Antibody Fv substitutions against a fungal 3-oxoacyl-[acyl-carrier-protein] reductase

The target is 3-oxoacyl-[acyl-carrier-protein] reductase from Moniliophthora roreri, possibly a single domain of it: MSESGIALVTGAGQGIGRAIAIQLARDGFDVALNDIPLNSDKLNAVCEEVKSIGRKSAMFLGDVSAEEDVKAMVEGVVKEWGELNVMVANAGIAKYAPITESTPPTLPLFYLPRR

The site spans two loops, a short stretch of strand and the neighbouring helices, mixing nonpolar patches with acidic side chains. All structures and binding effects described here are computed, and none is measured.

The starting binder is an antibody Fv: VH: EVQLVESGGGLIQPGGSLRLSCAASGLTLDNKYMSWVRQAPGKGLEWVSVIVDEEQINYADSVKGRFTISRDNSKNTLYLQMNSLRAEDTAVYYCARLGFASHSWGQGTLVTVSS VL: DIQMTQSPSSLSASVGDRVTITCQASQDIFKALNWYQQKPGKAPKLLIYDASRLKTGVPSRFSGSGSGTDFTFTISSLQPEDIATYYCQQLYGKKWTFGQGTRLEIK

Here is the predicted structure of the unmutated complex.
């Protein structure tokens, strides 16, 4: 059972996305991890890292530049884990911290509030 | 609506070369992973190659060293350069966006390698 | 390389029957698996992605389940228009592979 809630991190297989996923796990979140299928091996390594911290984790593959993939991914997390409290769009965090990574074309840069 | 239209197929002798093209509309190929998949007459589907960018390219072992996937973003066109063609390369070649929720295929172009 | 073994290679069933096709991966691919339908002379059509997610517009009689190495595709009540060849495909890592296909006929 998560103490802080359930988070989804996009682009989580490497770089800033990976670092955020690991920190959220240390903060007590169960962490759903997204990347494109080509990065699924790197993403699985992050998944195992989150589990080694003692939190629940799973991969939700998809391309965040495609709205349909994002909707399916969010629906999947909610269906499998019951809720989603925080969504970290890696591109959204880069907008606030002047470093830019991939950006979904149709999704605003934000996270889902806990409520 | 996404449309993928392959061209450049035809009859070629063993050892010859062909370049296939895939013109995309309704989908911007830049920074998107794209694939070639082939199907020999009466046989199953065989994944051939995928490209995300110039540093992230993968090939099936059966074509590695002979085929080169590439993309021209200014023309929104995917290419497959096929060299040292063999009879076993005879197939319909499909251009495909092999996403999850986001997914599309072209109609295919036939390549026949025969003496 | 990850090999996908699909069973059976061909199948005959009656309209209204429950049809089951399986795929086995040579290693853990988690849920990175798609199911396709292909009719003669046509490009493949995605039915199921991520092992169990129904593609928008696909009839609900189609379903998928499984994770890891063992995956199942089901048609709950076979219809005449379901005559096709069905393929699984894994999308884990850098090289993606298809199962050899299952030809489905109605009889």
């Amino acid at each position: 059972m998560s103490e802080s809630g359930i988070a989804l991190v996009t682009g989580a297989g490497q770089g800033i996305g990976r670092a955020i996923a690991i920190q959220l796990a240390r903060d007590g979140f169960d962490v759903a991890l997204n990347d494109i299928p080509l990065n699924s091996d790197k993403l699985n390594a992050v998944c195992e890292e989150v589990k080694s911290i003692g939190r629940k984790s799973a991969m939700f593959l998809g391309d965040v530049s495609a709205e349909e993939d994002v909707k399916a991914m969010v629906e999947g997390v909610v269906k499998e884990w019951g809720e989603l409290n925080v969504m970290v769009a890696n591109a959204g965090i880069a907008k606030y911290a002047p470093i830019t990574e991939s950006t979904p074309p149709t999704l605003p840069l934000f996270y889902l509030p806990r409520r | 609506e996404v449309q993928l239209v392959e061209s450049g197929g035809g009859l070629i002798q063993p050892g010859g070369s062909l370049r296939l093209s895939c013109a995309a509309s309704g989908l911007t190929l830049d920074n998107k992973y794209m694939s070639w998949v082939r199907q020999a007459p009466g046989k199953g589907l065989e994944w051939v190659s995928v490209i995300v960018d110039e540093e992230q390219i993968n090939y099936a072992d059966s074509v590695k060293g002979r085929f080169t996937i590439s993309r021209d973003n200014s023309k929104n066109t995917l290419y497959l350069q096929m060299n040292s063609l063999r009879a076993e390369d005879t197939a319909v070649y499909y251009c495909a966006r092999l996403g999850f929720a986001s997914h599309s295929w072209g109609q295919g172009t036939l390549v026949t390698v025969s003496s | 390389d990850i090999q996908m073994t699909q069973s059976p290679s061909s199948l005959s069933a009656s309209v209204g029957d429950r049809v089951t096709i399986t795929c086995q991966a040579s290693q853990d691919i988690f849920k990175a698996l798609n199911w396709y339908q292909q009719k003669p002379g046509k490009a493949p059509k995605l039915l199921i992605y991520d092992a169990s997610r129904l593609k928008t517009g696909v009839p609900s009689r189609f379903s998928g389940s499984g994770s890891g190495t063992d995956f199942t595709f089901t048609i709950s009540s076979l219809q005449p228009e379901d005559i096709a060849t069905y393929y699984c495909q894994q999308l884990y890592g850098k090289k993606w592979t298809f199962g050899q296909g299952t030809r489905l006929e109605i009889k």

Numbering runs sequentially along each chain. Binder residues are marked heavy or light, and all others belong to the target. Initially, heavy Tyr33 and light Trp96 flank target Pro37 and Leu38, heavy CDR3 meets Asp63 and Asp69, and light CDR2 lies against Ala72. Each candidate is compared with the incumbent, the best design so far.

Light K94L is flagged for a large predicted loss of affinity. The lysine, in CDR3, hydrogen-bonds to the backbone of Leu38, though it sits near the like charge of Lys42. With leucine, the complex cannot be modelled reliably, so there are no new contacts to explain the loss.

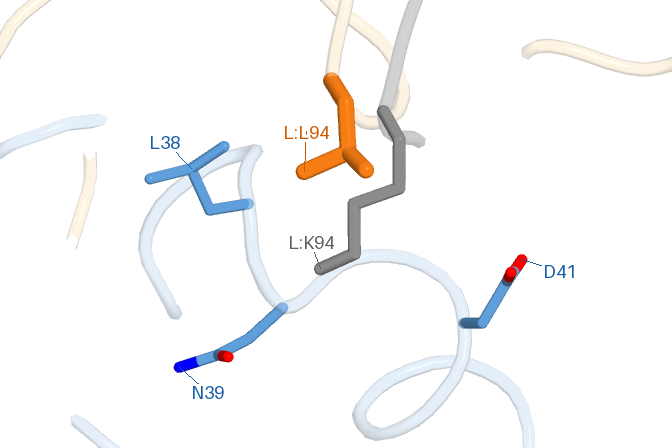
Light K94L beside target Leu38, Asn39 and Asp41, with the old side chain gray, the new one orange and target residues blue. The close-ups each come from a single predicted structure, whose polar contacts are dashed; a bond that most other predictions lack is treated as absent in the text.

Light Y92H: essentially no change in predicted binding. Histidine rests against Ser40 and Asp41 as tyrosine does, and hydrogen-bonds to both. One polar ring apparently stands in for another in this setting, and the incumbent stays.

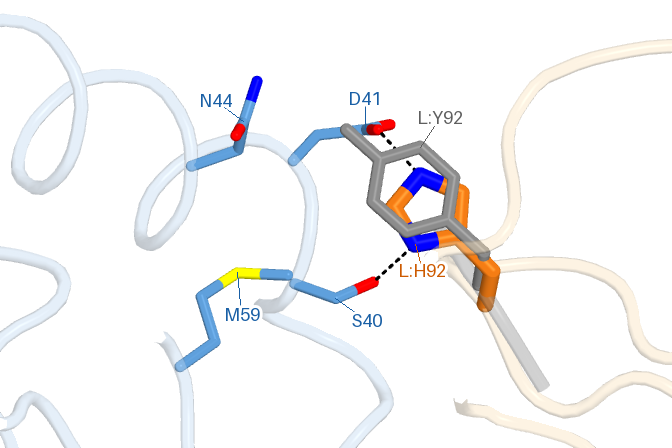
Light Y92H with target Ser40, Asp41, Asn44 and Met59.

Light K94T enters as a predicted improvement on the incumbent. Threonine trades the backbone hydrogen bond for packing against Leu38, while light Tyr92 gains a hydrogen bond to Asp41 and light Gly93 a backbone one to Pro37. Leucine also removes the charge near Lys42, so threonine's small size or polarity probably matters too. The substitution is carried forward.

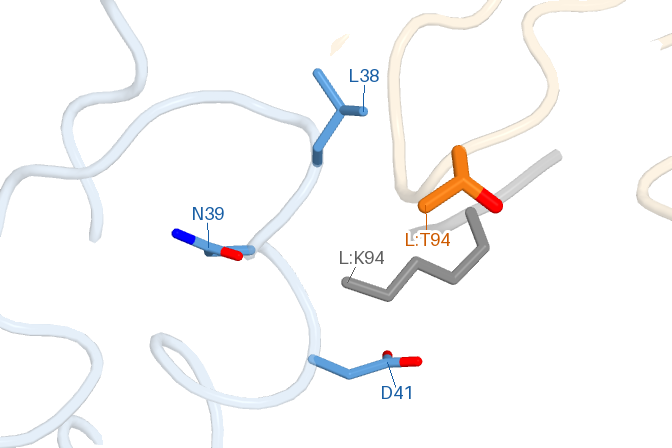
Light K94T with target Leu38, Asn39 and Asp41.

The variant with light F30Y and light R53N is expected to bind about as well as the incumbent. The CDR1 tyrosine stays on Met59 and hydrogen-bonds to Asn44, while the CDR2 asparagine exchanges arginine's hold on Ala72 for a hydrogen bond to Lys79. Gains and losses may cancel, and neither substitution is kept.

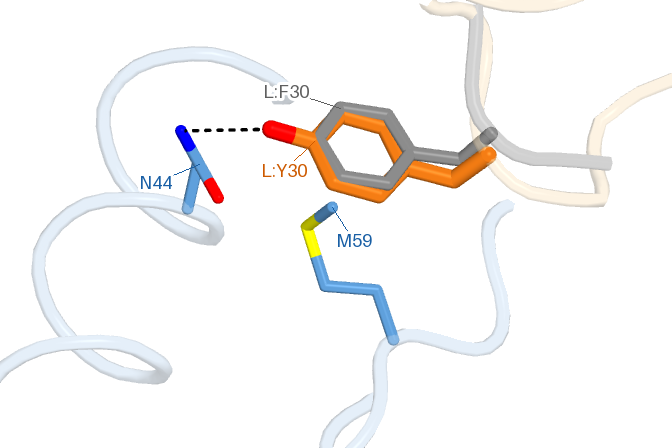
Light F30Y with target Asn44 and Met59.

Heavy S102Y is flagged for a predicted loss of affinity. This CDR3 position keeps its backbone hydrogen bond to Asp69, and the ring reaches Ala66. However, heavy Tyr33 leaves Leu38 and light Gly93 loses its bond to Pro37, suggesting that the added bulk shifts the binder's seat on that loop.

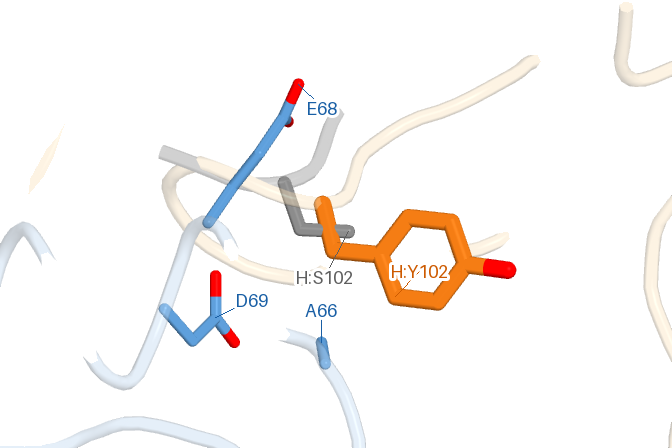
Heavy S102Y with target Ala66, Glu68 and Asp69.

Heavy F100A with light Y92F: a much worse binder, as modelled. The heavy CDR3 phenylalanine covers Pro37, Leu61 and Gly62, whereas alanine only grazes the target. The light-chain ring still packs but, lacking its hydroxyl, no longer hydrogen-bonds to Asp41. Either loss could contribute.

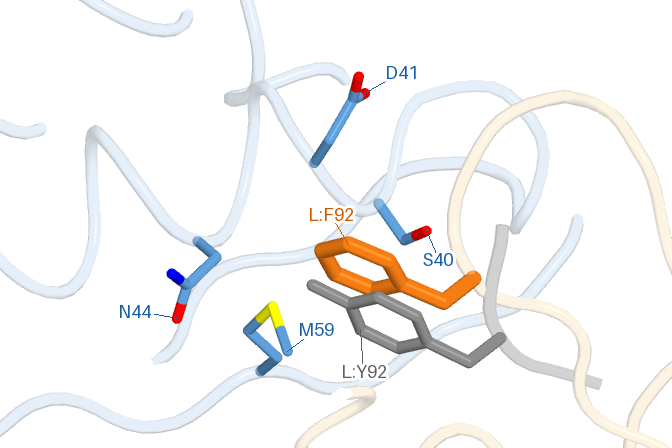
Light Y92F with target Ser40, Asp41, Asn44 and Met59.

Heavy D30K registers as a predicted regression from the incumbent. Neither residue at this CDR1 position makes lasting contact with the target, yet heavy Tyr33 and heavy Arg97 lose packing against Asp63, and heavy Val52 against Ile36. Any effect of the charge reversal appears indirect.

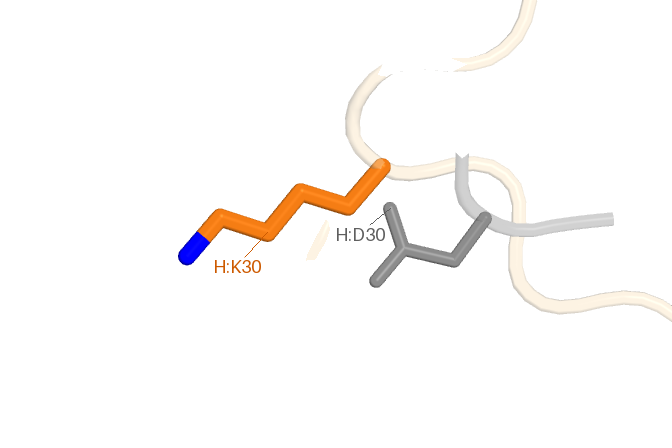
Heavy D30K, with no target residue near enough to draw.

The variant with heavy D53N and heavy Q56K is predicted to bind more avidly than the incumbent. Both lie in CDR2, where the first position stays clear of the target and the second keeps its hydrogen bond to Asn39, now with a like charge near Lys42. These contacts do not explain the gain, although a more positive binder may suit the acidic site. Both substitutions are carried forward.

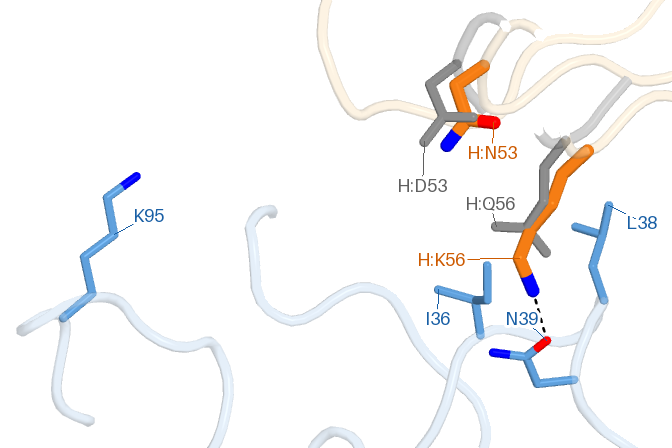
Heavy Q56K and heavy D53N with target Ile36, Leu38, Asn39 and Lys95.

Heavy A101H with light Y92S is flagged for a computed loss of affinity. Histidine keeps the backbone bond to Asp69 and moves onto Ala72, while light Tyr49 loses its packing there and light Arg53 its bonds to Ala72 and Glu75, perhaps through crowding. Serine preserves the hydrogen bond to Asp41 but gives up packing against Ser40.

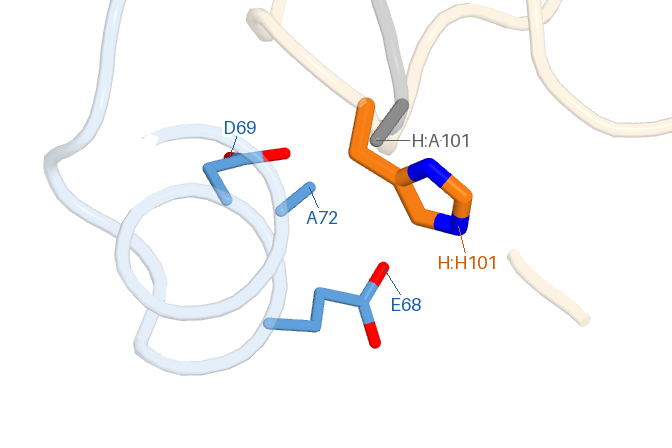
Heavy A101H with target Glu68, Asp69 and Ala72.

Heavy A101P with light R53N: a worse binder by prediction. Proline fits against Glu68, Asp69 and Ala72 but has no backbone NH to donate to Asp69. The asparagine abandons Ala72 and the Glu75 salt bridge. Light R53N is tolerated in an earlier pairing, which casts suspicion on proline without isolating it.

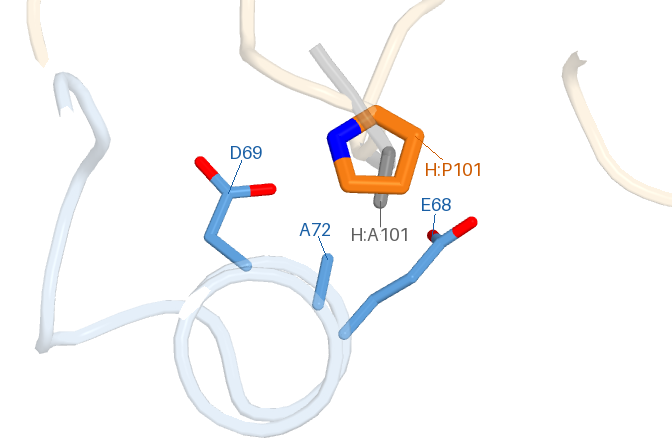
Heavy A101P with target Glu68, Asp69 and Ala72.

Heavy V52F with light Y92L enters as a large predicted regression. The CDR2 valine nestles against Ile36 and Leu38, whereas phenylalanine, possibly too large, finds no stable contact. Heavy Val50 and light Trp96 also lose Leu38. The new leucine still touches Ser40 but cannot make the side-chain hydrogen bond to Asp41.

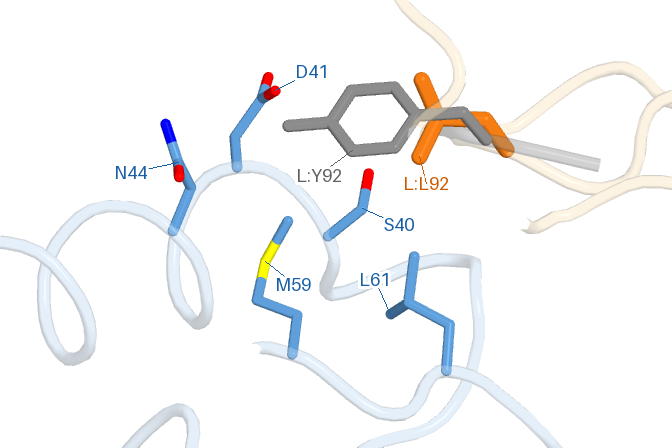
Light Y92L with target Ser40, Asp41, Asn44, Met59 and Leu61.

The variant with heavy K56Y and light G93A is expected to bind far less avidly than the incumbent. Tyrosine swaps the Asn39 hydrogen bond for contact with Leu38, which heavy Val50 and heavy Val52 lose. Alanine forfeits glycine's backbone bonds to Pro37 and Ser40, perhaps because this part of light CDR3 has little room for a methyl group.

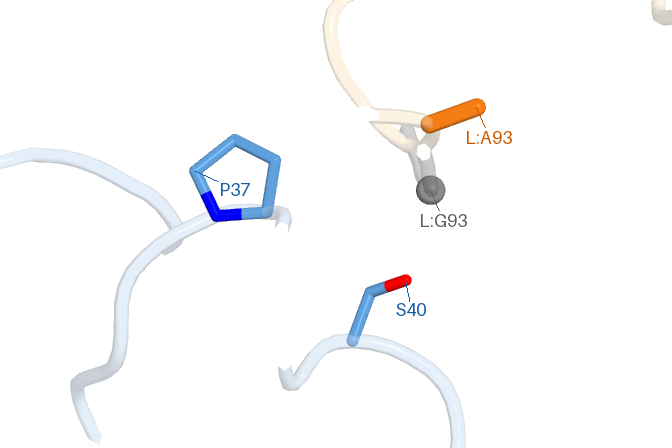
Light G93A with target Pro37 and Ser40.

Heavy K32L with heavy F100Y is flagged for a predicted gain in affinity. The CDR1 leucine, like the lysine before it, only brushes Asp63 and Ser65. The CDR3 ring leaves Pro37 and Leu61 to lie across Gly62, Val64, Asp69, Ala72 and Met73, and the residue forms backbone hydrogen bonds with Asp63 and Asp69. Heavy Arg97 adds a salt bridge to Asp69. This broader seating plausibly explains the gain, though neither substitution is tested alone. Both are carried forward.

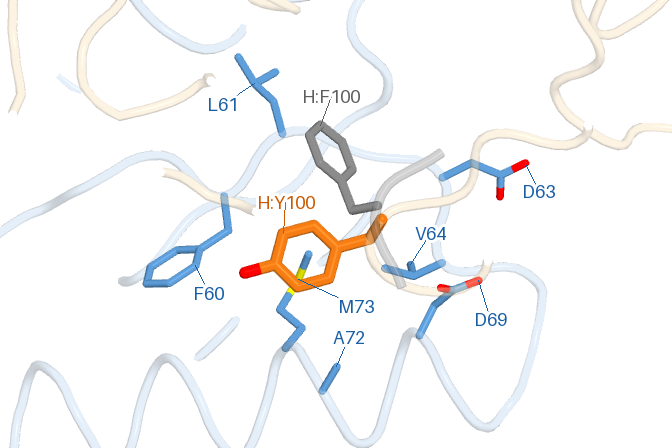
Heavy F100Y with target Leu61, Asp63, Val64, Asp69, Ala72 and Met73.

Heavy Y100F with light Y92H: a much worse binder, as computed. Phenylalanine retains all the heavy tyrosine's contacts, so they reveal no role for that hydroxyl. Histidine loses light Tyr92's hydrogen bonds to Ser40 and Asp41 and its contact with Met59. In the earlier light Y92H candidate, histidine bonds to both Ser40 and Asp41, which may account for the different outcomes, but the heavy substitution cannot be ruled out.

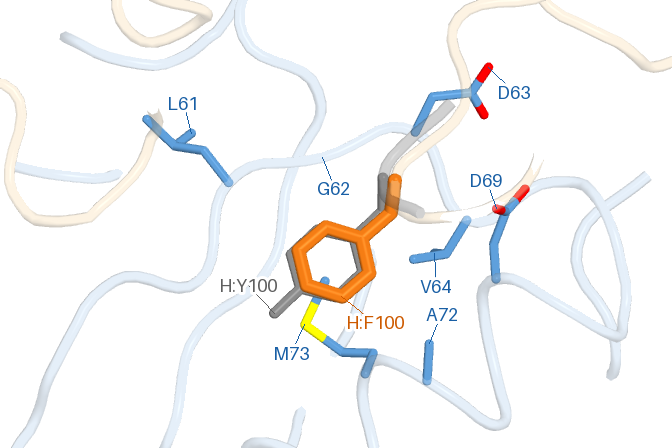
Heavy Y100F with target Gly62, Asp63, Val64, Asp69, Ala72 and Met73.

Heavy R97W registers as a large predicted regression from the incumbent. The CDR3 arginine forms salt bridges with both Asp63 and Asp69, while tryptophan offers only contact with Ala66. Heavy Tyr100 also loses its bond to Asp69, and light-chain contacts with Ala72 and Glu75 fall away. A bulky neutral ring seems a poor replacement for a positive charge between two carboxylates.

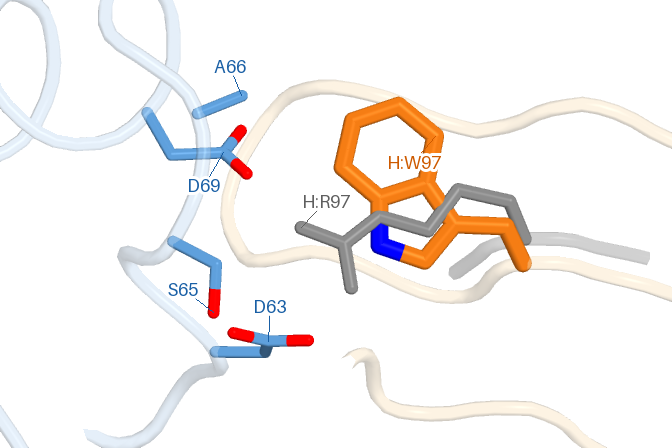
Heavy R97W with target Asp63, Ser65, Ala66 and Asp69.

The variant with light Y49D and light Y92M is predicted to bind far less avidly than the incumbent. Aspartate loses the framework tyrosine's contact with Ala72 and may be repelled by the acidic helix, where light Arg53 also loses its bonds to Ala72 and Glu75. Methionine touches Ser40 and Leu61 but lacks the hydrogen bonds of light Tyr92.

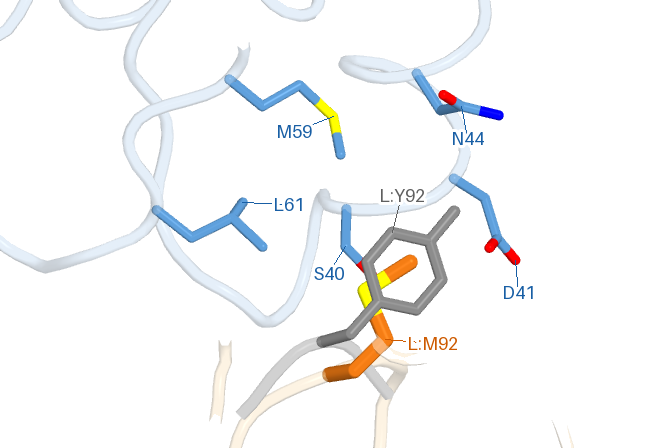
Light Y92M with target Ser40, Asp41, Asn44, Met59 and Leu61.

The best design overall combines light K94T with heavy K32L, D53N, Q56K and F100Y. It is predicted to bind far better than the start, and its interface is modelled with confidence.

Final sequence: VH: EVQLVESGGGLIQPGGSLRLSCAASGLTLDNLYMSWVRQAPGKGLEWVSVIVNEEKINYADSVKGRFTISRDNSKNTLYLQMNSLRAEDTAVYYCARLGYASHSWGQGTLVTVSS VL: DIQMTQSPSSLSASVGDRVTITCQASQDIFKALNWYQQKPGKAPKLLIYDASRLKTGVPSRFSGSGSGTDFTFTISSLQPEDIATYYCQQLYGTKWTFGQGTRLEIK

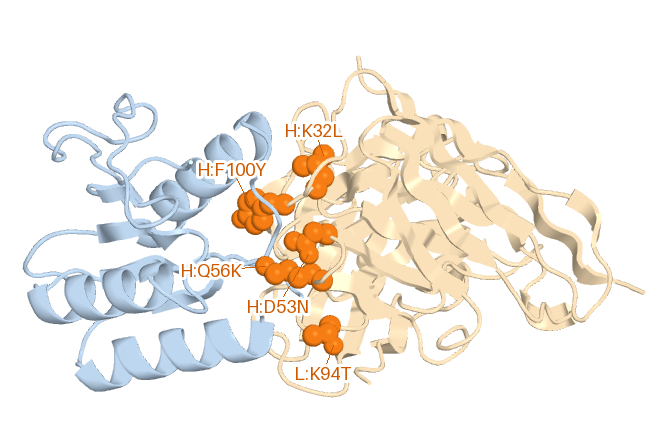
The whole final complex, with the target pale blue, the binder pale orange and side chains that differ from the start as orange spheres.

The predictions favor a binder anchored by heavy CDR3 at target Asp63 and Asp69. That means a positive charge at heavy 97, an aromatic ring at heavy 100 (tyrosine, in a pairing with heavy Leu32), and small residues at heavy 101 and 102 whose backbones can hydrogen-bond to Asp69. Around target Pro37 to Asp41, they favor heavy Tyr33 and light Trp96 for packing, compact valines at heavy 50 and 52, a hydrogen-bonding ring at light 92, glycine at light 93 and threonine at light 94. They also favor keeping light Tyr49 against Ala72 and pairing heavy Asn53 with heavy Lys56.

The clearest substitutions to avoid, each predicted to weaken binding on its own, are heavy R97W, heavy S102Y, heavy D30K and light K94L. Paired candidates argue less directly against shrinking heavy 100, enlarging heavy 52 or light 93, placing histidine or proline at heavy 101, putting an acid at light 49, or giving up the hydrogen bond from light 92 to target Asp41.